Side-chain preferences of a nanobody modelled against a bacterial xylose isomerase

The target was a bacterial xylose isomerase, possibly a single domain of it, with the sequence: MHYPPIPDPLKIAEMNAKLGKHDLSISAHGVQSFTKDHQKNKAFFEFAKKAGIRNISANPENDSFESLNRLVAEYDIRIAIHNHGPGALYDAPLDALKAVAGFDKRIGFCADLGHYIRSGVDPVEVIYQLADRLYGVHLKDFAEQKKKTEGVIIGRGHLDVEGVFKALKKIGFPADGALSLEYEENPKDPMEDIRTCLNVAAEAAQRAARS

The starting binder was a nanobody of 126 residues: EVQLVESGGGLVQPGGSLRLSCAASGFDFDIRSMYWVRQAPGKGLEWVATILAVGGPADYVDSVKGRFTISRDNAKKSLYLQMNSLRAEDTAVYYCAREDRYGSGSNSGGLEGLYRGQGTLVTVSS

Co-folded model of the target and the binder:
Amino acid sequence: MHYPPIPDPLKIAEMNAKLGKHDLSISAHGVQSFTKDHQKNKAFFEFAKKAGIRNISANPENDSFESLNRLVAEYDIRIAIHNHGPGALYDAPLDALKAVAGFDKRIGFCADLGHYIRSGVDPVEVIYQLADRLYGVHLKDFAEQKKKTEGVIIGRGHLDVEGVFKALKKIGFPADGALSLEYEENPKDPMEDIRTCLNVAAEAAQRAARS
Amino acid sequence: EVQLVESGGGLVQPGGSLRLSCAASGFDFDIRSMYWVRQAPGKGLEWVATILAVGGPADYVDSVKGRFTISRDNAKKSLYLQMNSLRAEDTAVYYCAREDRYGSGSNSGGLEGLYRGQGTLVTVSS
């Protein structure tokens, strides 16, 4: 059975929206830290297997990769390393790919597209650059291409949402890959905005599938 | 079918130059990161250089920095390695390579998991 090429927008919202007291949260709480402690790492892989998690969002320590290399193969579960933010090992795509090149191909990355917008980097270009090991994507948009800027409904800023889905299709992004929406604005009443983001994503994904 | 065909190897004196070429077909070359790896006689594979998709940044193993330049021509679906100031220790079979996402049946990483062409021999000798 082949997983649908277009993600279910409600699953996106359920998995990764985190805003105020009405947040849907898979979360920064789901970004797993891994160490050299193989038994602790293995315990989390056991949990992930039981929970049906196919892609573990992670921020592993430098000395964890020997353990993770064994566990991804043993459990047939991918690691999607956040390549930016506190504790992130790899910010630039080239550095990220070099760091894991000696390890199982299930050790890969989650691209936070908002980070690249704020850094003035084309998110679509990053998708291609990480294509060989890209297992997660966070959809997030900003009003400006600079470090201090406000988040916006996706498609209303600098994120080429249709272009993202076209790139994901073109690289063969896994049908069971992690695609999530990050919306952190309007904390008192974010759900209408989240719903709008999901509609934009769904329409963009459908247009990309038809092309 | 995916093909990578290396050429341009040969015998060259220390301090000399060679330009290796790799013709790619059967896949969307433009959106794939590409590699040069080499295998010296009696040794394992060694990473030499990487160039990211879409004309992205490149990097090199320390021993060749400043002497080798990786480049690509997406219109011609070709990868290149300009090798200058060659040394005896650069003698190896050179391979054009890419990562084989989900394609080899096992998800093994490392240089052994790369899809490679047949290679081209570079011999640096007096």
């Amino acid at each position: 059975m082949h997983y649908p090429p277009i993600p279910d927008p409600l699953k996106i919202a359920e998995m990764n929206a985190k805003l105020g007291k009405h947040d849907l949260s898979i979360s920064a709480h789901g970004v797993q830290s891994f160490t050299k402690d193989h038994q602790k790492n293995k315990a989390f892989f056991e949990f992930a297997k039981k929970a049906g998690i196919r892609n573990i969002s992670a921020n592993p320590e430098n000395d964890s990769f020997e353990s993770l290399n064994r566990l991804v193969a043993e459990y047939d579960i991918r690691i999607a390393i956040h390549n930016h933010g506190p504790g992130a090992l790899y910010d630039a795509p080239l550095d990220a790919l070099k760091a894991v090149a000696g390890f199982d191909k299930r050790i890969g990355f989650c691209a936070d597209l908002g980070h690249y917008i704020r850094s003035g980097v084309d998110p679509v270009e990053v998708i291609y650059q990480l294509a060989d090991r890209l297992y997660g994507v966070h959809l997030k948009d900003f009003a400006e291409q600079k470090k201090k800027t406000e988040g916006v409904i996706i498609g209303r800023g600098h994120l080429d949402v249709e272009g993202v889905f076209k790139a994901l299709k073109k690289i063969g992004f896994p049908a069971d890959g992690a695609l999530s929406l990050e919306y952190e604005e309007n904390p008192k009443d974010p759900m209408e905005d989240i719903r709008t983001c999901l509609n934009v994503a769904a329409e963009a994904a459908q247009r990309a599938a038809r092309s | 079918e995916v093909q990578l065909v290396e050429s341009g190897g040969g015998l060259v004196q220390p301090g000399g130059s060679l330009r290796l070429s790799c013709a790619a077909s059967g896949f969307d070359f433009d959106i794939r990161s590409m590699y040069w790896v080499r295998q010296a006689p009696g040794k394992g594979l060694e990473w030499v250089a990487t160039i990211l998709a879409v004309g992205g940044p490149a990097d090199y193993v320390d021993s060749v920095k400043g002497r080798f330049t990786i480049s690509r021509d997406n219109a011609k679906k070709s990868l290149y390695l300009q090798m200058n100031s060659l040394r005896a220790e650069d003698t190896a079979v050179y391979y054009c390579a890419r990562e084989d996402r989900y394609g080899s049946g096992s998800n093994s990483g490392g240089l052994e998991g790369l899809y490679r062409g047949q290679g081209t021999l570079v011999t640096v000798s007096s």

All structures and effects on binding described here came from computational prediction, and none was measured in a laboratory. Residues are numbered sequentially along each chain, without an antibody numbering scheme.

The site combined helical surface, including target L94, K98, Y128, Q129 and K170, with loops carrying K105, D132 and Y135. In the starting model, the binder's first two complementarity-determining regions, CDR1 and CDR2, lay mainly against the helices, while CDR3 reached toward the loops. Each round compared one mutation with the reference, meaning the best design up to that point.

Once L to F at position 52 was in the sequence, predicted affinity was far lower. In the starting design, this CDR2 leucine rested against target P93, L94 and Q129. With phenylalanine the binder could not be placed reliably, which suggested that a rigid aromatic ring did not fit where the smaller, branched side chain had.

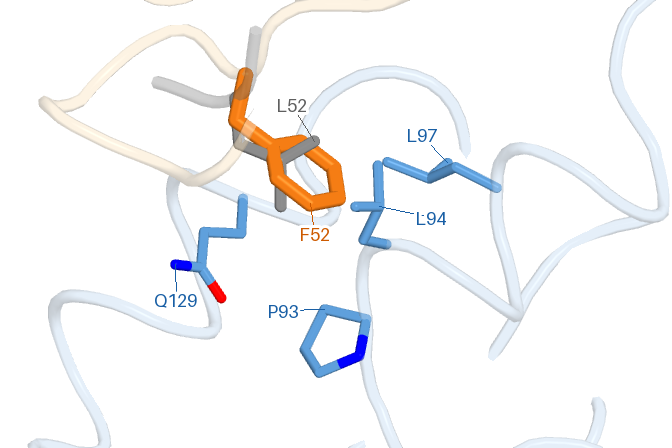
L to F at binder position 52, with the old side chain in gray, the new one in orange, and target P93, L94, L97 and Q129 in blue. Dashes in these pictures mark polar contacts in a single prediction; a bond that most other predictions lack is treated as absent in the text.

The second round changed N to G at position 107, with essentially no net effect on predicted binding. This CDR3 asparagine had only grazed target D104, K105 and R106, and glycine barely reached target N69. The binder shifted, gaining contacts with target A101 and K98 while losing others with P93, Y128 and A131. These changes may have offset one another, and the mutation was not kept.

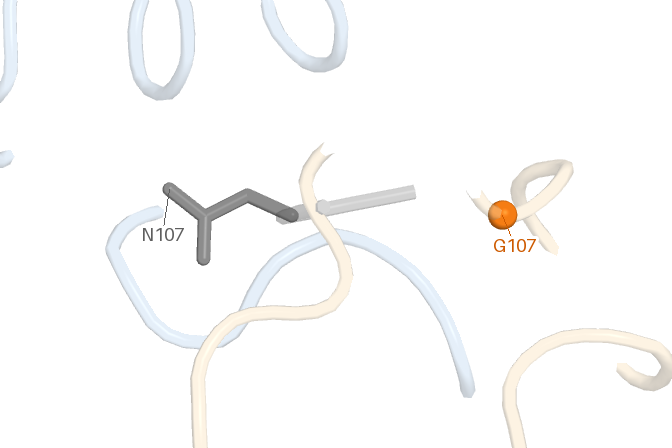
N to G at binder position 107, with the old binder superimposed on the new pose.

The variant with D to Y at position 28 was dropped, as it was predicted to bind far worse. The CDR1 aspartate had formed a salt bridge with target K170. Tyrosine removed the negative charge and added bulk, and either change could explain why no dependable pose emerged.

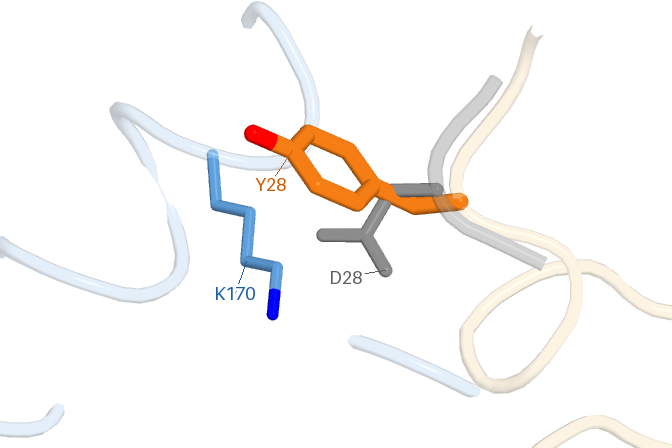
D to Y at binder position 28, beside target K170.

The variant with I to S at position 31 showed greatly reduced binding in the prediction. Isoleucine had nestled against target Y128, K170 and I171, whereas the serine variant had no convincing placement. A small polar side chain probably could not cover the nonpolar surface offered by these residues, which includes the hydrocarbon stem of the lysine.

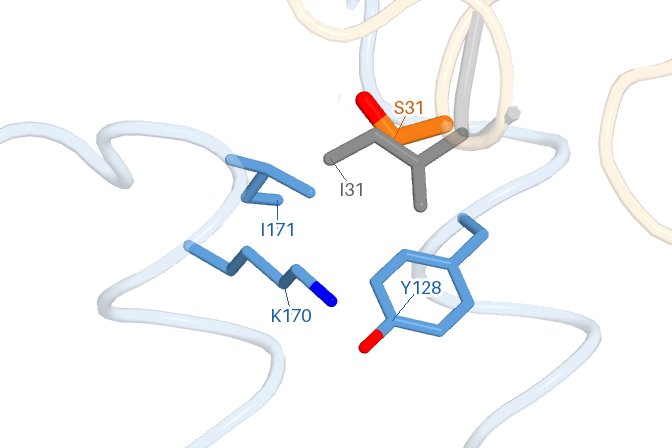
I to S at binder position 31, with the variant laid onto the earlier pose beside target Y128, K170 and I171.

With I to Q at position 31 in place, the binder was predicted to fall far short of the reference. Glutamine is longer than serine, yet it too left the pose unresolved. Taken together, the two mutations suggested that this CDR1 position needed the hydrophobic character or branched shape of isoleucine.

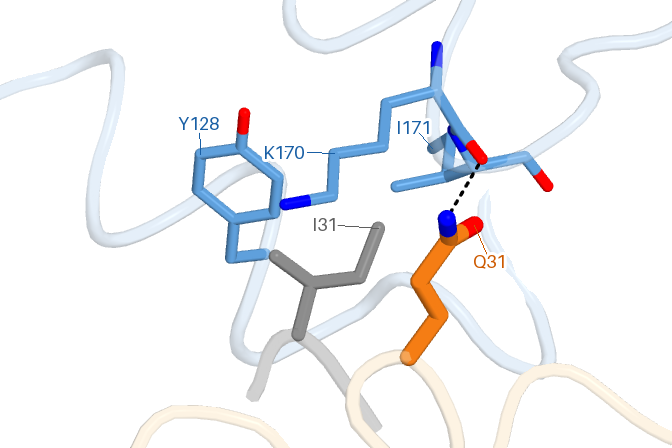
I to Q at binder position 31, near target Y128, K170 and I171.

Relative to the reference, Y to R at position 102 was expected to bind about equally well. The CDR3 tyrosine had lain against target Y135 and P174, while arginine found no lasting partner. As the pose moved, binder Y35 and W47 met target A101 and K98, and binder E99 hydrogen-bonded to the backbone of target G102. These gains may have balanced the losses, and tyrosine was retained.

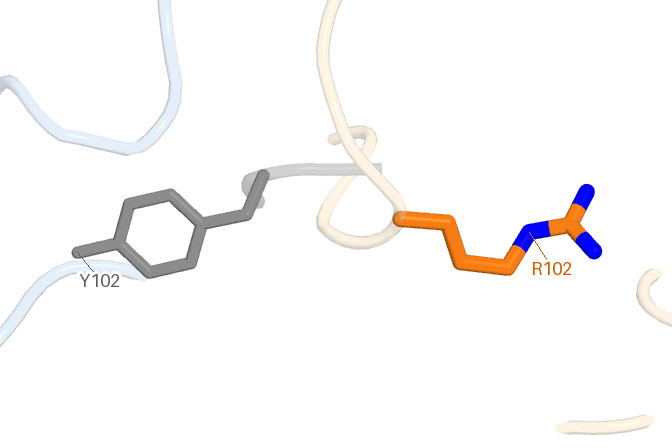
Y to R at binder position 102, with the old binder superimposed on the new pose.

Once S to V at position 33 was introduced, computed affinity was lower. The CDR1 serine had made only glancing contact with target Q129 and D132, and the valine variant could not be positioned with confidence. A branched side chain unable to form hydrogen bonds was plausibly a poor match for these polar neighbours.

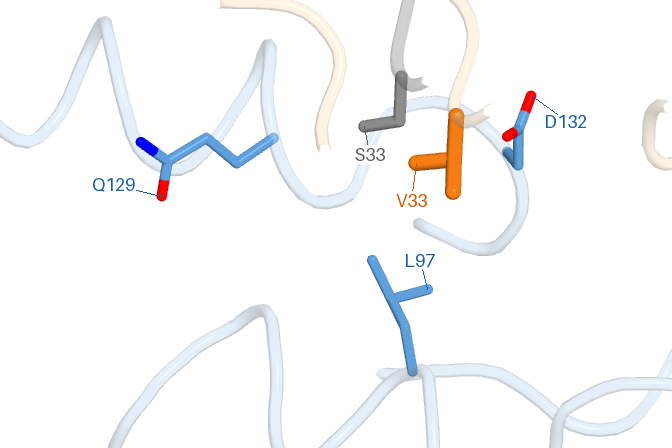
S to V at binder position 33, with target L97, Q129 and D132.

The eighth round changed R to W at position 101, and predicted binding improved. In CDR3, arginine had contacted target A131 and D132 and hydrogen-bonded to the backbone of I171, whereas tryptophan only brushed K105. The pose shifted so that binder S33 formed hydrogen bonds with target D132 and binder Y35 met target A101, although some packing against target Y128 and Y135 was lost. The benefit may therefore have been indirect, since the tryptophan's own contacts did not explain it. This variant became the reference.

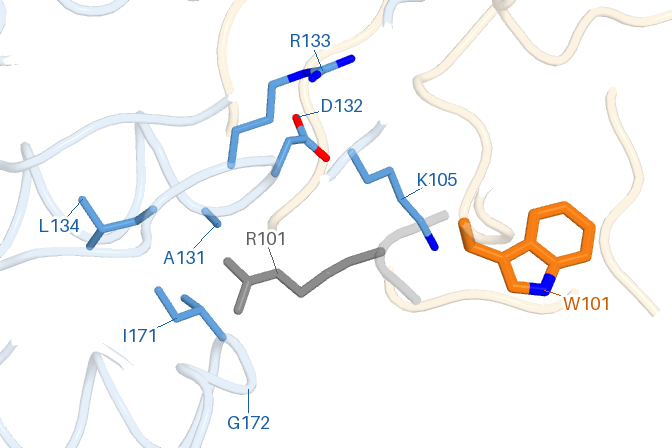
R to W at binder position 101, among target residues including K105, A131, D132 and I171.

The variant adding V to K at position 54 was kept, as it was predicted to bind better. Both side chains lay against target Y128 from CDR2, so the contacts gave no clear reason. Lysine can pack through its long stem while presenting a charged tip to solvent or nearby acidic groups, which may have helped. The reference now carried W101 and K54.

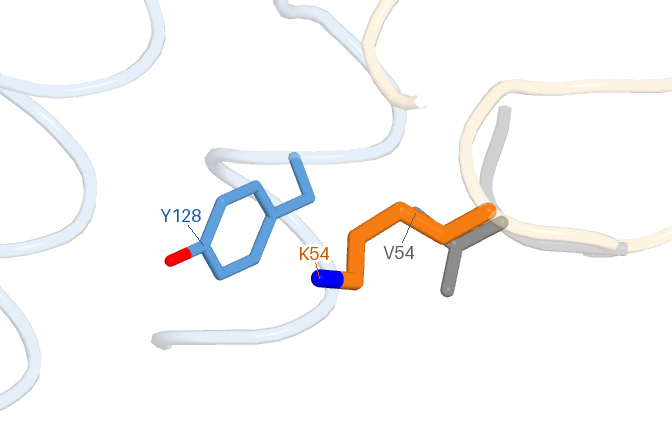
V to K at binder position 54, beside target Y128.

The variant with G to L at position 109 showed weaker modelled binding and was set aside. This CDR3 glycine had skimmed target N69, G102 and F103. Leucine kept only the faint contact with G102, and a hydrogen bond from binder S33 to target D132 disappeared. The loop possibly depended on the small size or flexibility of glycine.

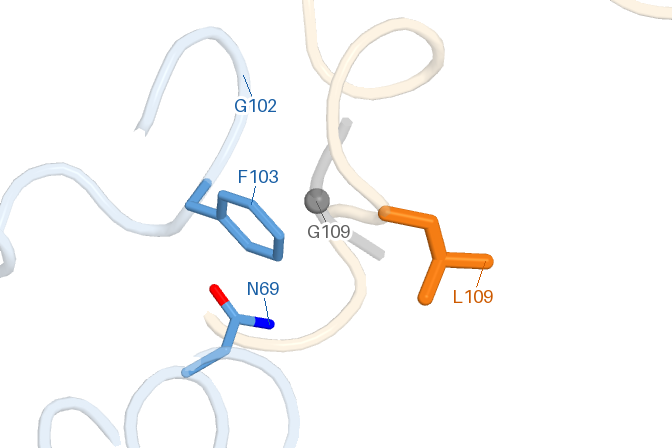
G to L at binder position 109, with target N69, G102 and F103.

With Y to K at position 35 in place, the binder underperformed the reference in the prediction. The tyrosine, at the end of CDR1, had leaned on target A101, but lysine held no stable contact. Binder S33 also lost its hydrogen bonds to target D132, and packing gained at target Y128, Y135 and G172 apparently did not compensate.

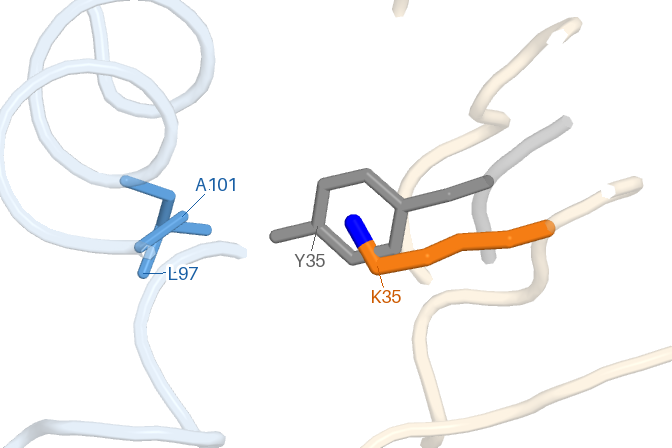
Y to K at binder position 35, near target L97 and A101.

Relative to the reference, S to N at position 33 was predicted to bind far better. Serine had by then been hydrogen-bonding to target D132, whereas asparagine settled against target Q129 and bonded to its backbone. In the shifted pose, the backbone of binder A53 also bonded to Q129, binder K54 met target E125, and binder D28 packed against target K170. The losses included the salt bridge from binder R32 to target D132 and the contact of binder Y35 with target A101.

Read alongside the earlier valine variant, this suggested that position 33 favored a polar side chain, with the amide reaching a backbone partner that serine had not. N33 joined W101 and K54 in the reference.

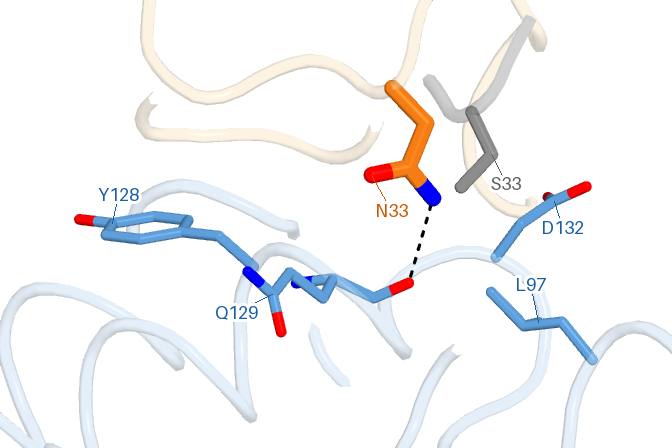
S to N at binder position 33, with target L97, Y128, Q129 and D132.

Once L to W at position 52 was in the sequence, predicted affinity fell sharply. Leucine had still been seated against target P93, L94 and Q129, and tryptophan yielded no trustworthy pose. As with phenylalanine, the likely cause was too little room for an aromatic ring.

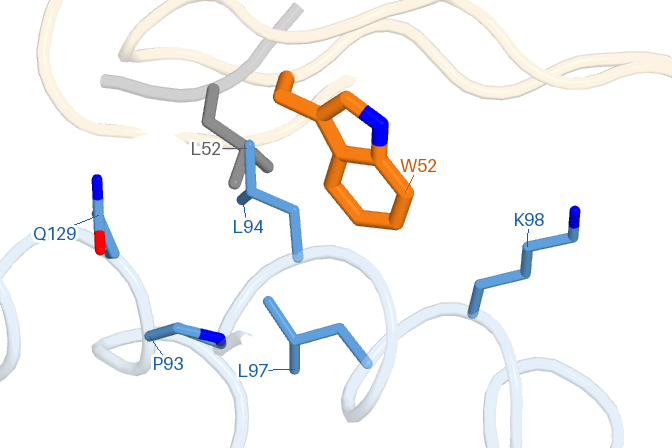
L to W at binder position 52, among target P93, L94, L97, K98 and Q129.

The next round changed D to R at position 100, and predicted binding was impaired. This CDR3 aspartate had only lightly touched target K105 and D132. The arginine's backbone formed a hydrogen bond to K105, but the backbone of binder Y102 lost its bond to D132. That loss, or a positive charge near the target lysine, may have accounted for the decline, and aspartate stayed.

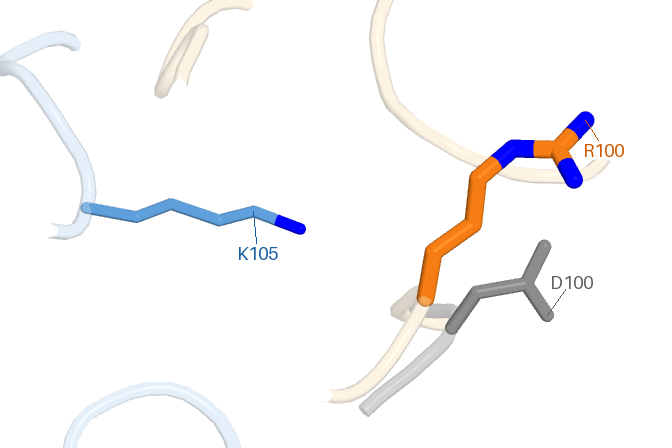
D to R at binder position 100, beside target K105.

The variant with D to N at position 100 was discarded, with far worse computed binding. Asparagine also replaced the light contacts of aspartate with a backbone hydrogen bond to target K105, but here the binder moved. Salt bridges formed with target D132 and R133, while the contacts that binder D28, A53 and K54 had gained alongside N33 were lost. Both mutations at this position removed a negative charge, suggesting that it mattered, although charge alone could not explain why the milder substitution cost more.

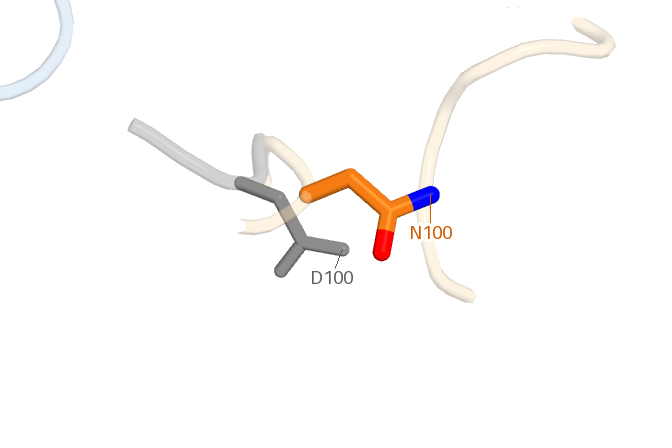
D to N at binder position 100, with the old binder superimposed on the new pose.

The best design combined S to N at position 33, V to K at position 54 and R to W at position 101, and was predicted to bind far better than the start: EVQLVESGGGLVQPGGSLRLSCAASGFDFDIRNMYWVRQAPGKGLEWVATILAKGGPADYVDSVKGRFTISRDNAKKSLYLQMNSLRAEDTAVYYCAREDWYGSGSNSGGLEGLYRGQGTLVTVSS

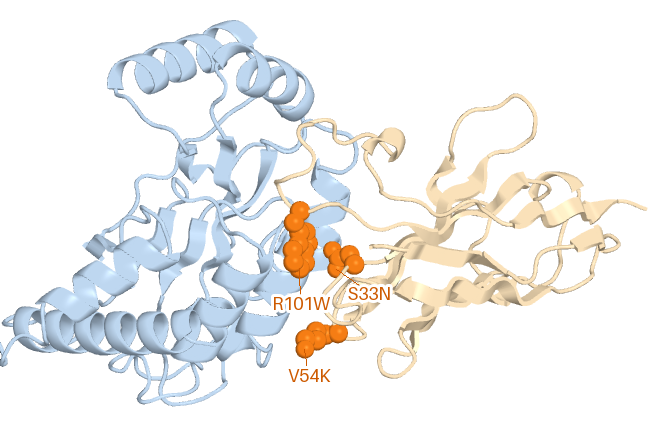
The whole final complex, with the target in pale blue, the binder in pale orange and the side chains that differ from the start as orange spheres.

In its confidently modelled interface, binder W101 had come to rest against target A131, D132 and I171. Binder Y102 hydrogen-bonded to the backbone of target A131 and L134 and lay along Y135 and the stretch from I171 to P174. Its tolerance of arginine had been seen only in the starting design and might not have carried over.

Overall, the predictions favored a binder that held the target helices through an acidic residue at position 28 facing target K170, a hydrophobic isoleucine at 31 against Y128, an asparagine at 33 reaching the Q129 backbone, and a leucine at 52 against P93 and L94. They preferred lysine at 54 beside target E125 and Y128, and tryptophan at 101. Binder D59 supplied a salt bridge to target K98 but was never varied. The predictions argued against aromatic residues at 52, polar residues at 31, valine at 33, lysine at 35, leucine at 109, and loss of the aspartate at 28 or 100.